Nanobody variants against an enoyl-CoA hydratase/isomerase family protein

A histidine sits on a loop of the target, an enoyl-CoA hydratase/isomerase family protein, right beside an arginine. The surrounding site combines small alanines, two phenylalanines on strands, and charged side chains of both signs.

Target sequence: MTDKLIDSGPVLLDLDADGVARLRLNRPEAANGMNVELLKALHSAIMLVHGESRVRAVVLSGEGRHFCAGGDVRDFASKGEGLPDYLREATSWLQIAVSALVQLRPPVIAAVHGFAAGGGGFGLACAADLVVAAESAKFFSGAVRVGMAPDAGVTVTLARLVGLRKAMEILLTNPTLTAREALDAGLLTKVVPDETVRDEALALARTIVALPPKAIAATKRLLWQGLGSSLDSQLPDEARTVSELSGTADSREGLAAVIVRRSPNFTGE

Starting nanobody: QLQLVESGGGLVQAGGSMRLSCAASRNIAFMFMGWHRQAPGKQRELVAKIEFERPDYADSVKGRFTISRDNTKNTVYLQMNSLKVEDTAVYYCAALDLMTLKSYWGQGTQVTVSS

Every structure here is modeled, and every statement about binding is a prediction drawn from those models rather than a measurement. Residues are numbered sequentially along each chain, not by an antibody scheme. Each candidate is made from, and compared with, the current lead, initially the starting nanobody.

What happens with histidine in place of Glu53? This binder CDR2 glutamate forms a salt bridge with target Arg65 and lies against target Glu29, their backbones sharing a hydrogen bond.

Result: The candidate scores far below the current lead, and no reliable pose emerges. Mostly neutral histidine probably cannot replace the negative charge beside Arg65.

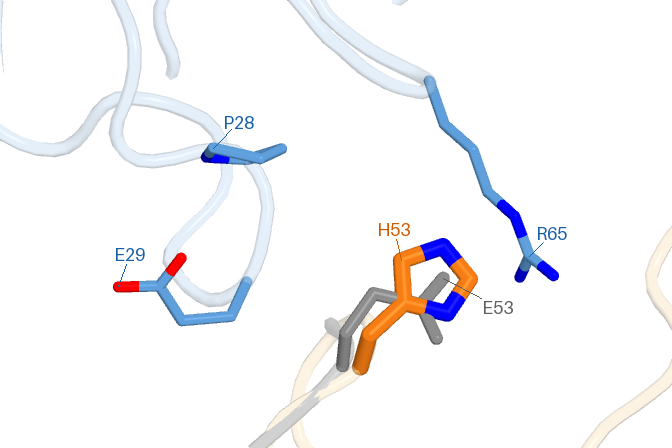
Histidine (orange) in place of Glu53 (gray), overlaid on the earlier pose, with target Glu29 and Arg65 in blue. Throughout, dashed lines are the polar contacts of just the one model drawn; only those that persist from model to model count as bonds in the text.

How does lysine in place of Phe52 fare? This CDR2 ring rests against target Ala30, Ala31, His66 and Ala69.

Result: Predicted binding is far weaker, and the nanobody cannot be placed with confidence. The alanine-rich patch likely offers little to compensate for burying a charge.

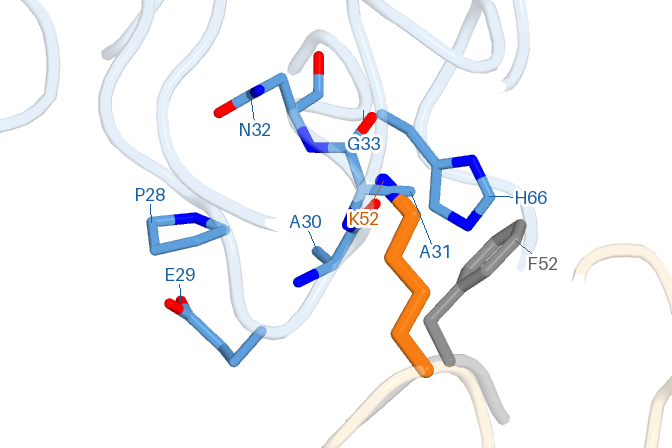
Lysine in place of Phe52, overlaid on the earlier pose, with target Ala30, Ala31 and His66.

What does valine in place of Leu98 do? This CDR3 leucine only grazes target Phe115 and Phe140.

Result: The candidate scores about level with the current lead, which stays. Valine brushes Phe140 alone and the pose differs, so the marginal contacts may have left little to lose.

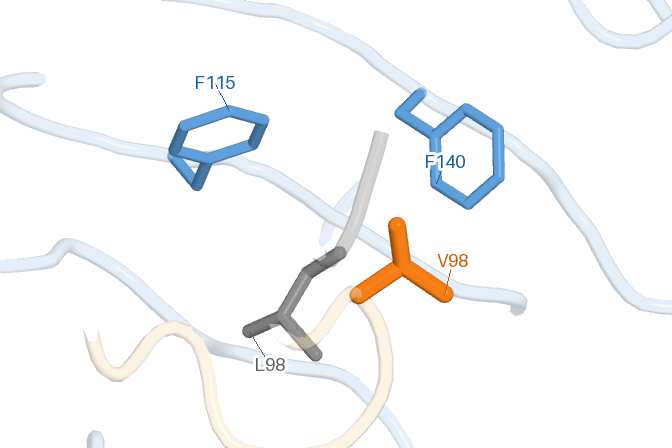
Valine in place of Leu98, with target Phe115 and Phe140.

What about isoleucine in place of Leu98 together with proline in place of Met99? Beside the loosely engaged leucine, the methionine contacts target Phe115, Lys138 and Thr176 and makes a backbone hydrogen bond to Arg145.

Result: Predicted binding is stronger, and both substitutions enter the current lead. Ile98 meets target Phe115, while Pro99 trades Lys138 for Phe140 and keeps the other contacts. Binder Arg54 loses its backbone hydrogen bond with target Glu29. Proline may stiffen the loop against the aromatic rings, but this candidate cannot separate the two substitutions.

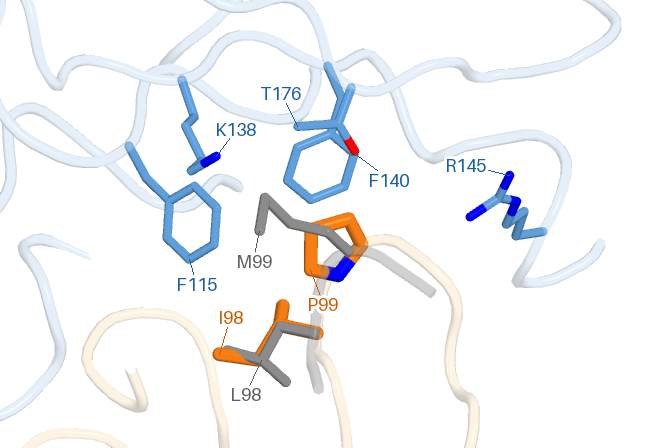
Isoleucine in place of Leu98 and proline in place of Met99, with target Phe115, Phe140 and Arg145.

What follows from isoleucine in place of Pro99 and aspartate in place of Leu101? In CDR3, the proline contacts target Phe115, Phe140, Thr176 and Arg145, while the leucine just reaches Arg145.

Result: The pair scores far below the current lead, without a dependable pose. Lost loop rigidity, the added charge, or both could be responsible.

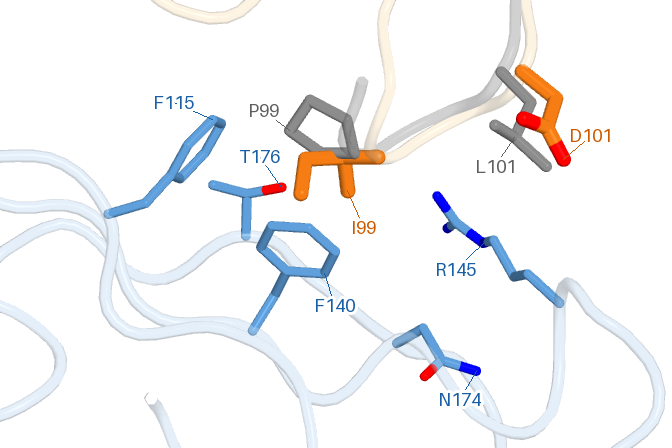
Isoleucine in place of Pro99 and aspartate in place of Leu101, overlaid on the earlier pose, with target Phe115, Phe140 and Arg145.

How do lysine in place of Arg54 and valine in place of Pro99 fare? The CDR2 arginine forms a salt bridge with target Asp72, contacts Glu29, Ala30 and Arg74, and makes a backbone hydrogen bond to Arg74. The proline lies against both target phenylalanines.

Result: Predicted binding is far weaker, and the pose is uncertain. Lysine keeps the charge, so arginine's shape or proline's ring may be what is missed.

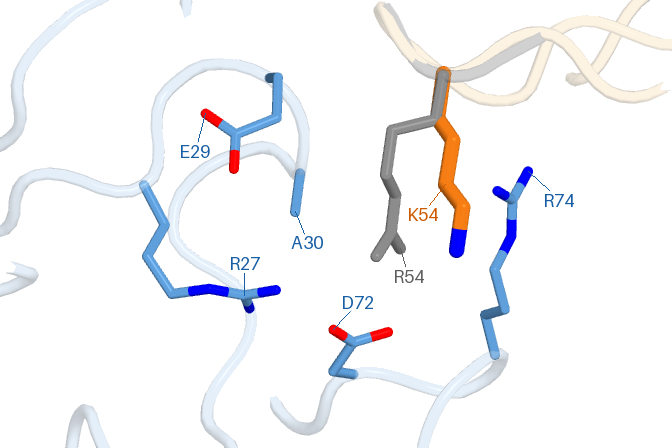
Lysine in place of Arg54, overlaid on the earlier pose, with target Asp72 and Arg74.

What happens with arginine in place of Glu53, the binder's partner for target Arg65 and Glu29?

Result: This candidate scores far below the current lead and yields no trustworthy pose. Like histidine, arginine removes the acid, and it probably also repels Arg65.

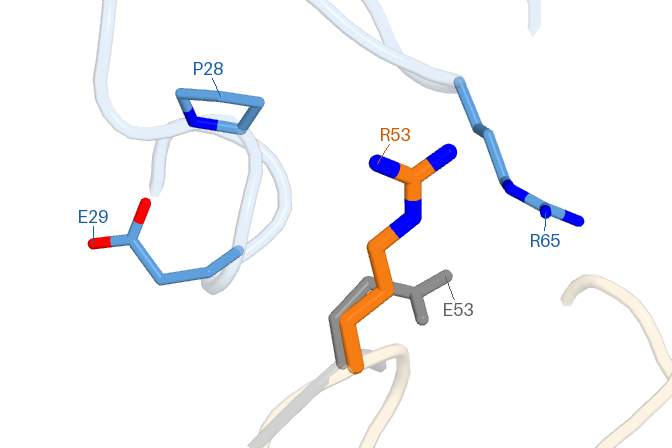
Arginine in place of Glu53, overlaid on the earlier pose, with target Glu29 and Arg65.

What does leucine in place of Phe30 do? This CDR1 ring sits against target His66, Gly114, Phe115 and Lys138.

Result: Predicted binding is much weaker, with no settled placement. Leucine is also hydrophobic, which suggests that the ring's size or flat face matters.

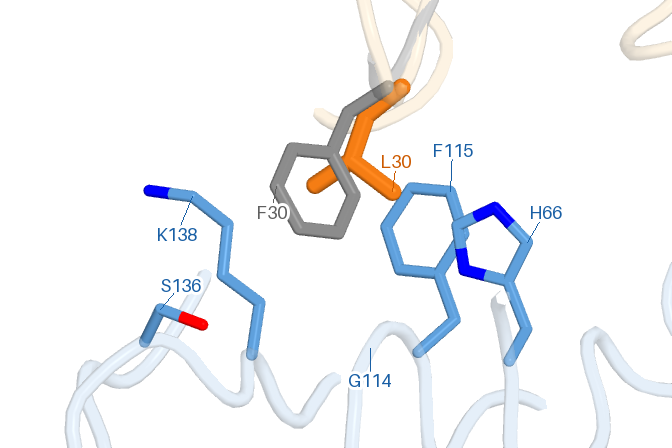
Leucine in place of Phe30, overlaid on the earlier pose, with target His66, Phe115 and Lys138.

What about isoleucine in place of Glu53 with tyrosine in place of Ile98? The glutamate engages target Arg65 and Glu29, and binder Ile98 leans on target Phe115.

Result: The combination scores far below the current lead, and its contacts cannot be read reliably. Losing the acid fits the earlier results at position 53, though tyrosine's bulk may contribute.

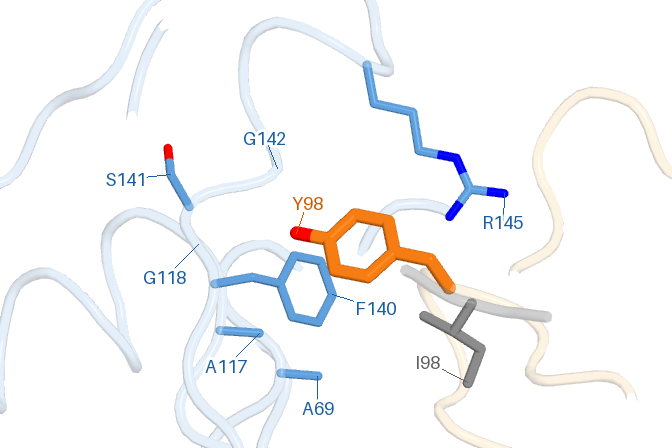
Tyrosine in place of Ile98, with target Ala117, Phe140 and Arg145.

How do alanine in place of Pro99 and alanine in place of Ser103 fare? The proline touches target Phe115, Phe140, Thr176 and Arg145, whereas the CDR3 serine has no consistent partner.

Result: Predicted binding is weaker. Ala99 loses Phe115 but keeps the rest, and Ala103 remains unengaged. The lost packing is a plausible cause, although neither substitution is tested alone.

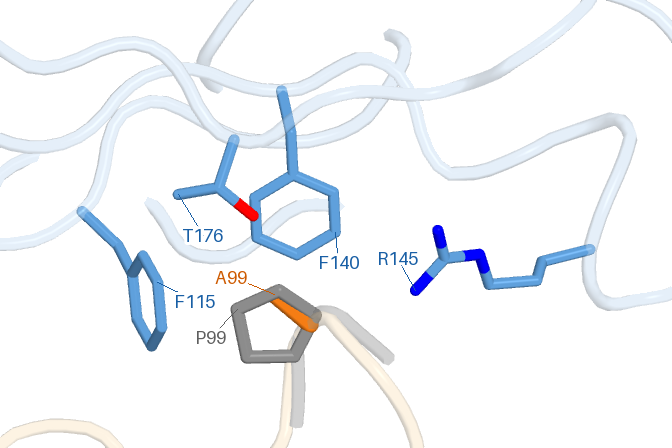
Alanine in place of Pro99, with target Phe115, Phe140 and Thr176.

What follows from threonine in place of Phe52? In the current lead, this ring contacts target Phe115 as well as Ala30, Ala31, His66 and Ala69.

Result: The candidate scores far below the current lead, with no convincing pose. Together with the lysine result, this suggests that the patch needs a large nonpolar side chain.

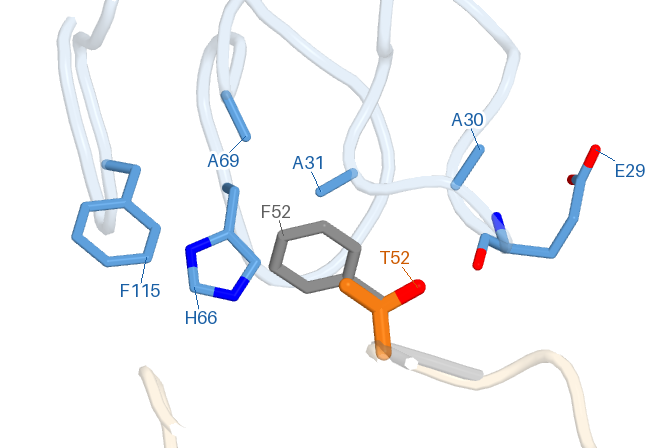
Threonine in place of Phe52, overlaid on the earlier pose, with target Ala30, Ala31, His66 and Ala69.

What does isoleucine in place of Asp56 do? This CDR2 aspartate makes only glancing contact with target Arg74.

Result: Predicted binding is weaker. Isoleucine also skims Arg74, but binder Lys49 now lies near that like charge. Binder Arg54 loses its packing on target Glu29 and Ala30 and its hydrogen bond to Arg74. The aspartate may balance a crowded group of positive charges.

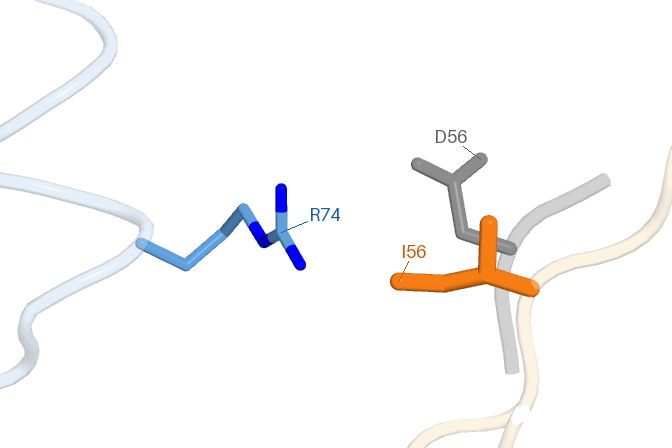
Isoleucine in place of Asp56, with target Arg74.

What happens with aspartate in place of Ala29? This CDR1 alanine lightly brushes target His66.

Result: The candidate scores above the current lead and replaces it. Asp29 forms a salt bridge with target Arg65 and a backbone hydrogen bond to His66, while binder Glu53 gives up its own bridge to Arg65. The gain likely comes from anchoring CDR1 while keeping that arginine paired.

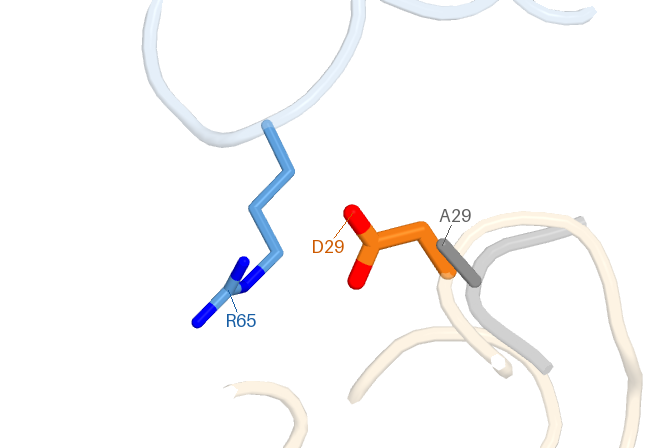
Aspartate in place of Ala29, with target Arg65.

How does leucine in place of Pro99 fare? The proline still rests on target Phe115, Phe140 and Thr176, with its backbone bonded to Arg145.

Result: Predicted binding is weaker. Leucine exchanges Phe140 for Lys138, much as methionine sits in the starting design, and adds a backbone hydrogen bond to Thr176. That bond apparently does not make up for proline's rigidity or its fit against both rings.

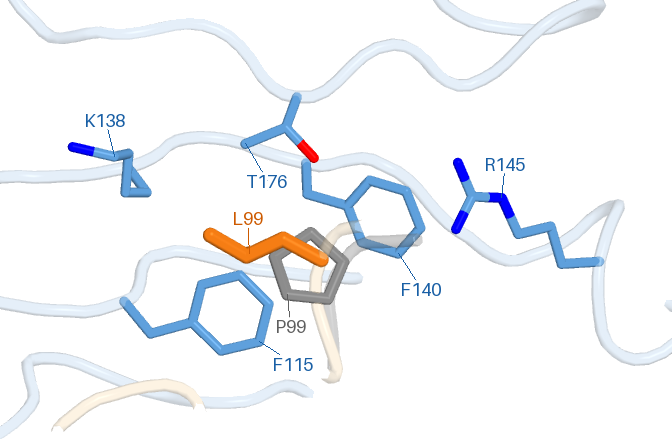
Leucine in place of Pro99, with target Phe115, Lys138, Phe140 and Thr176.

What about leucine in place of Ile98, which restores the starting residue? The isoleucine lies against target Phe115.

Result: Predicted binding is stronger, and this becomes the current lead. Leu98 only grazes target Phe140, and Pro99 loses Thr176, but binder Phe30 trades target Gly114 and Lys138 for Ala69, Ala117 and Phe140. The benefit may be indirect, through a more hydrophobic seat for Phe30.

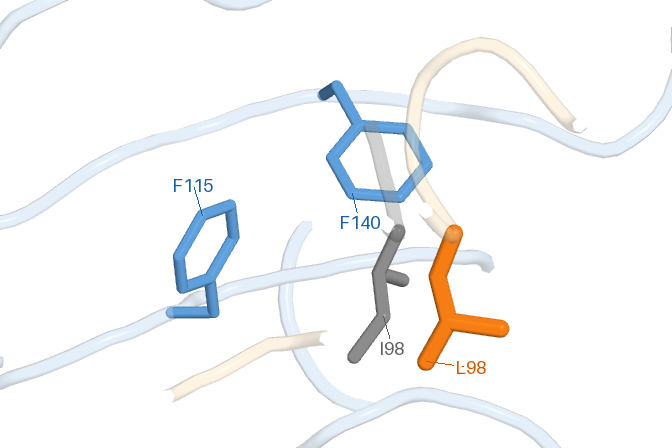
Leucine in place of Ile98, with target Phe115 and Phe140.

What does isoleucine in place of Arg54 do? The arginine pairs with target Asp72 and hydrogen bonds to Arg74, while lying near the positive charges of target Arg27 and Arg74.

Result: The candidate scores far below the current lead. Isoleucine retains the packing against target Glu29, Ala30 and Arg74 but loses both polar links, which probably outweigh any relief from repulsion.

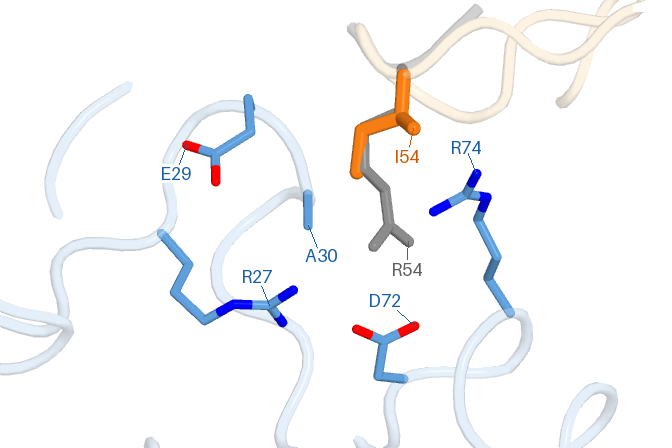
Isoleucine in place of Arg54, with target Arg27, Asp72 and Arg74.

The best design overall carries aspartate in place of Ala29 and proline in place of Met99, with Leu98 as at the start. It scores far above the starting nanobody, and its interface is predicted with moderate confidence.

Final sequence: QLQLVESGGGLVQAGGSMRLSCAASRNIDFMFMGWHRQAPGKQRELVAKIEFERPDYADSVKGRFTISRDNTKNTVYLQMNSLKVEDTAVYYCAALDLPTLKSYWGQGTQVTVSS

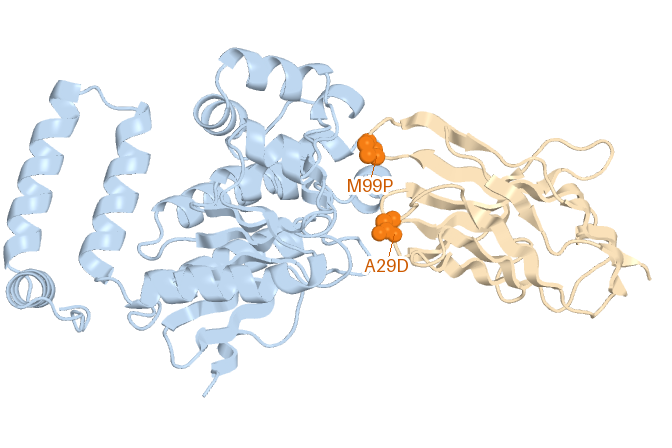
The final complex, with the target pale blue, the binder pale orange, and side chains that differ from the start as orange spheres.

The predictions favor a binder with aromatic rings at positions 30 and 52, covering target His66, Phe115 and the nearby alanines. In CDR3 they favor proline at 99, against target Phe115 and Phe140 with a backbone hydrogen bond to Arg145, and leucine over isoleucine beside it at 98.

Around this core, the predictions favor complementary charges: binder Asp29 for target Arg65, binder Arg54 for target Asp72, and binder Asp56 near target Arg74. Binder Glu51 also pairs with Arg74, though it is never varied. Glutamate is preferred at 53, but its alternatives are tested only without Asp29. The changes to avoid are shrinking or charging the two rings, removing the acids at 53 and 56, and replacing Arg54 or Pro99 with an open-chain hydrophobic residue.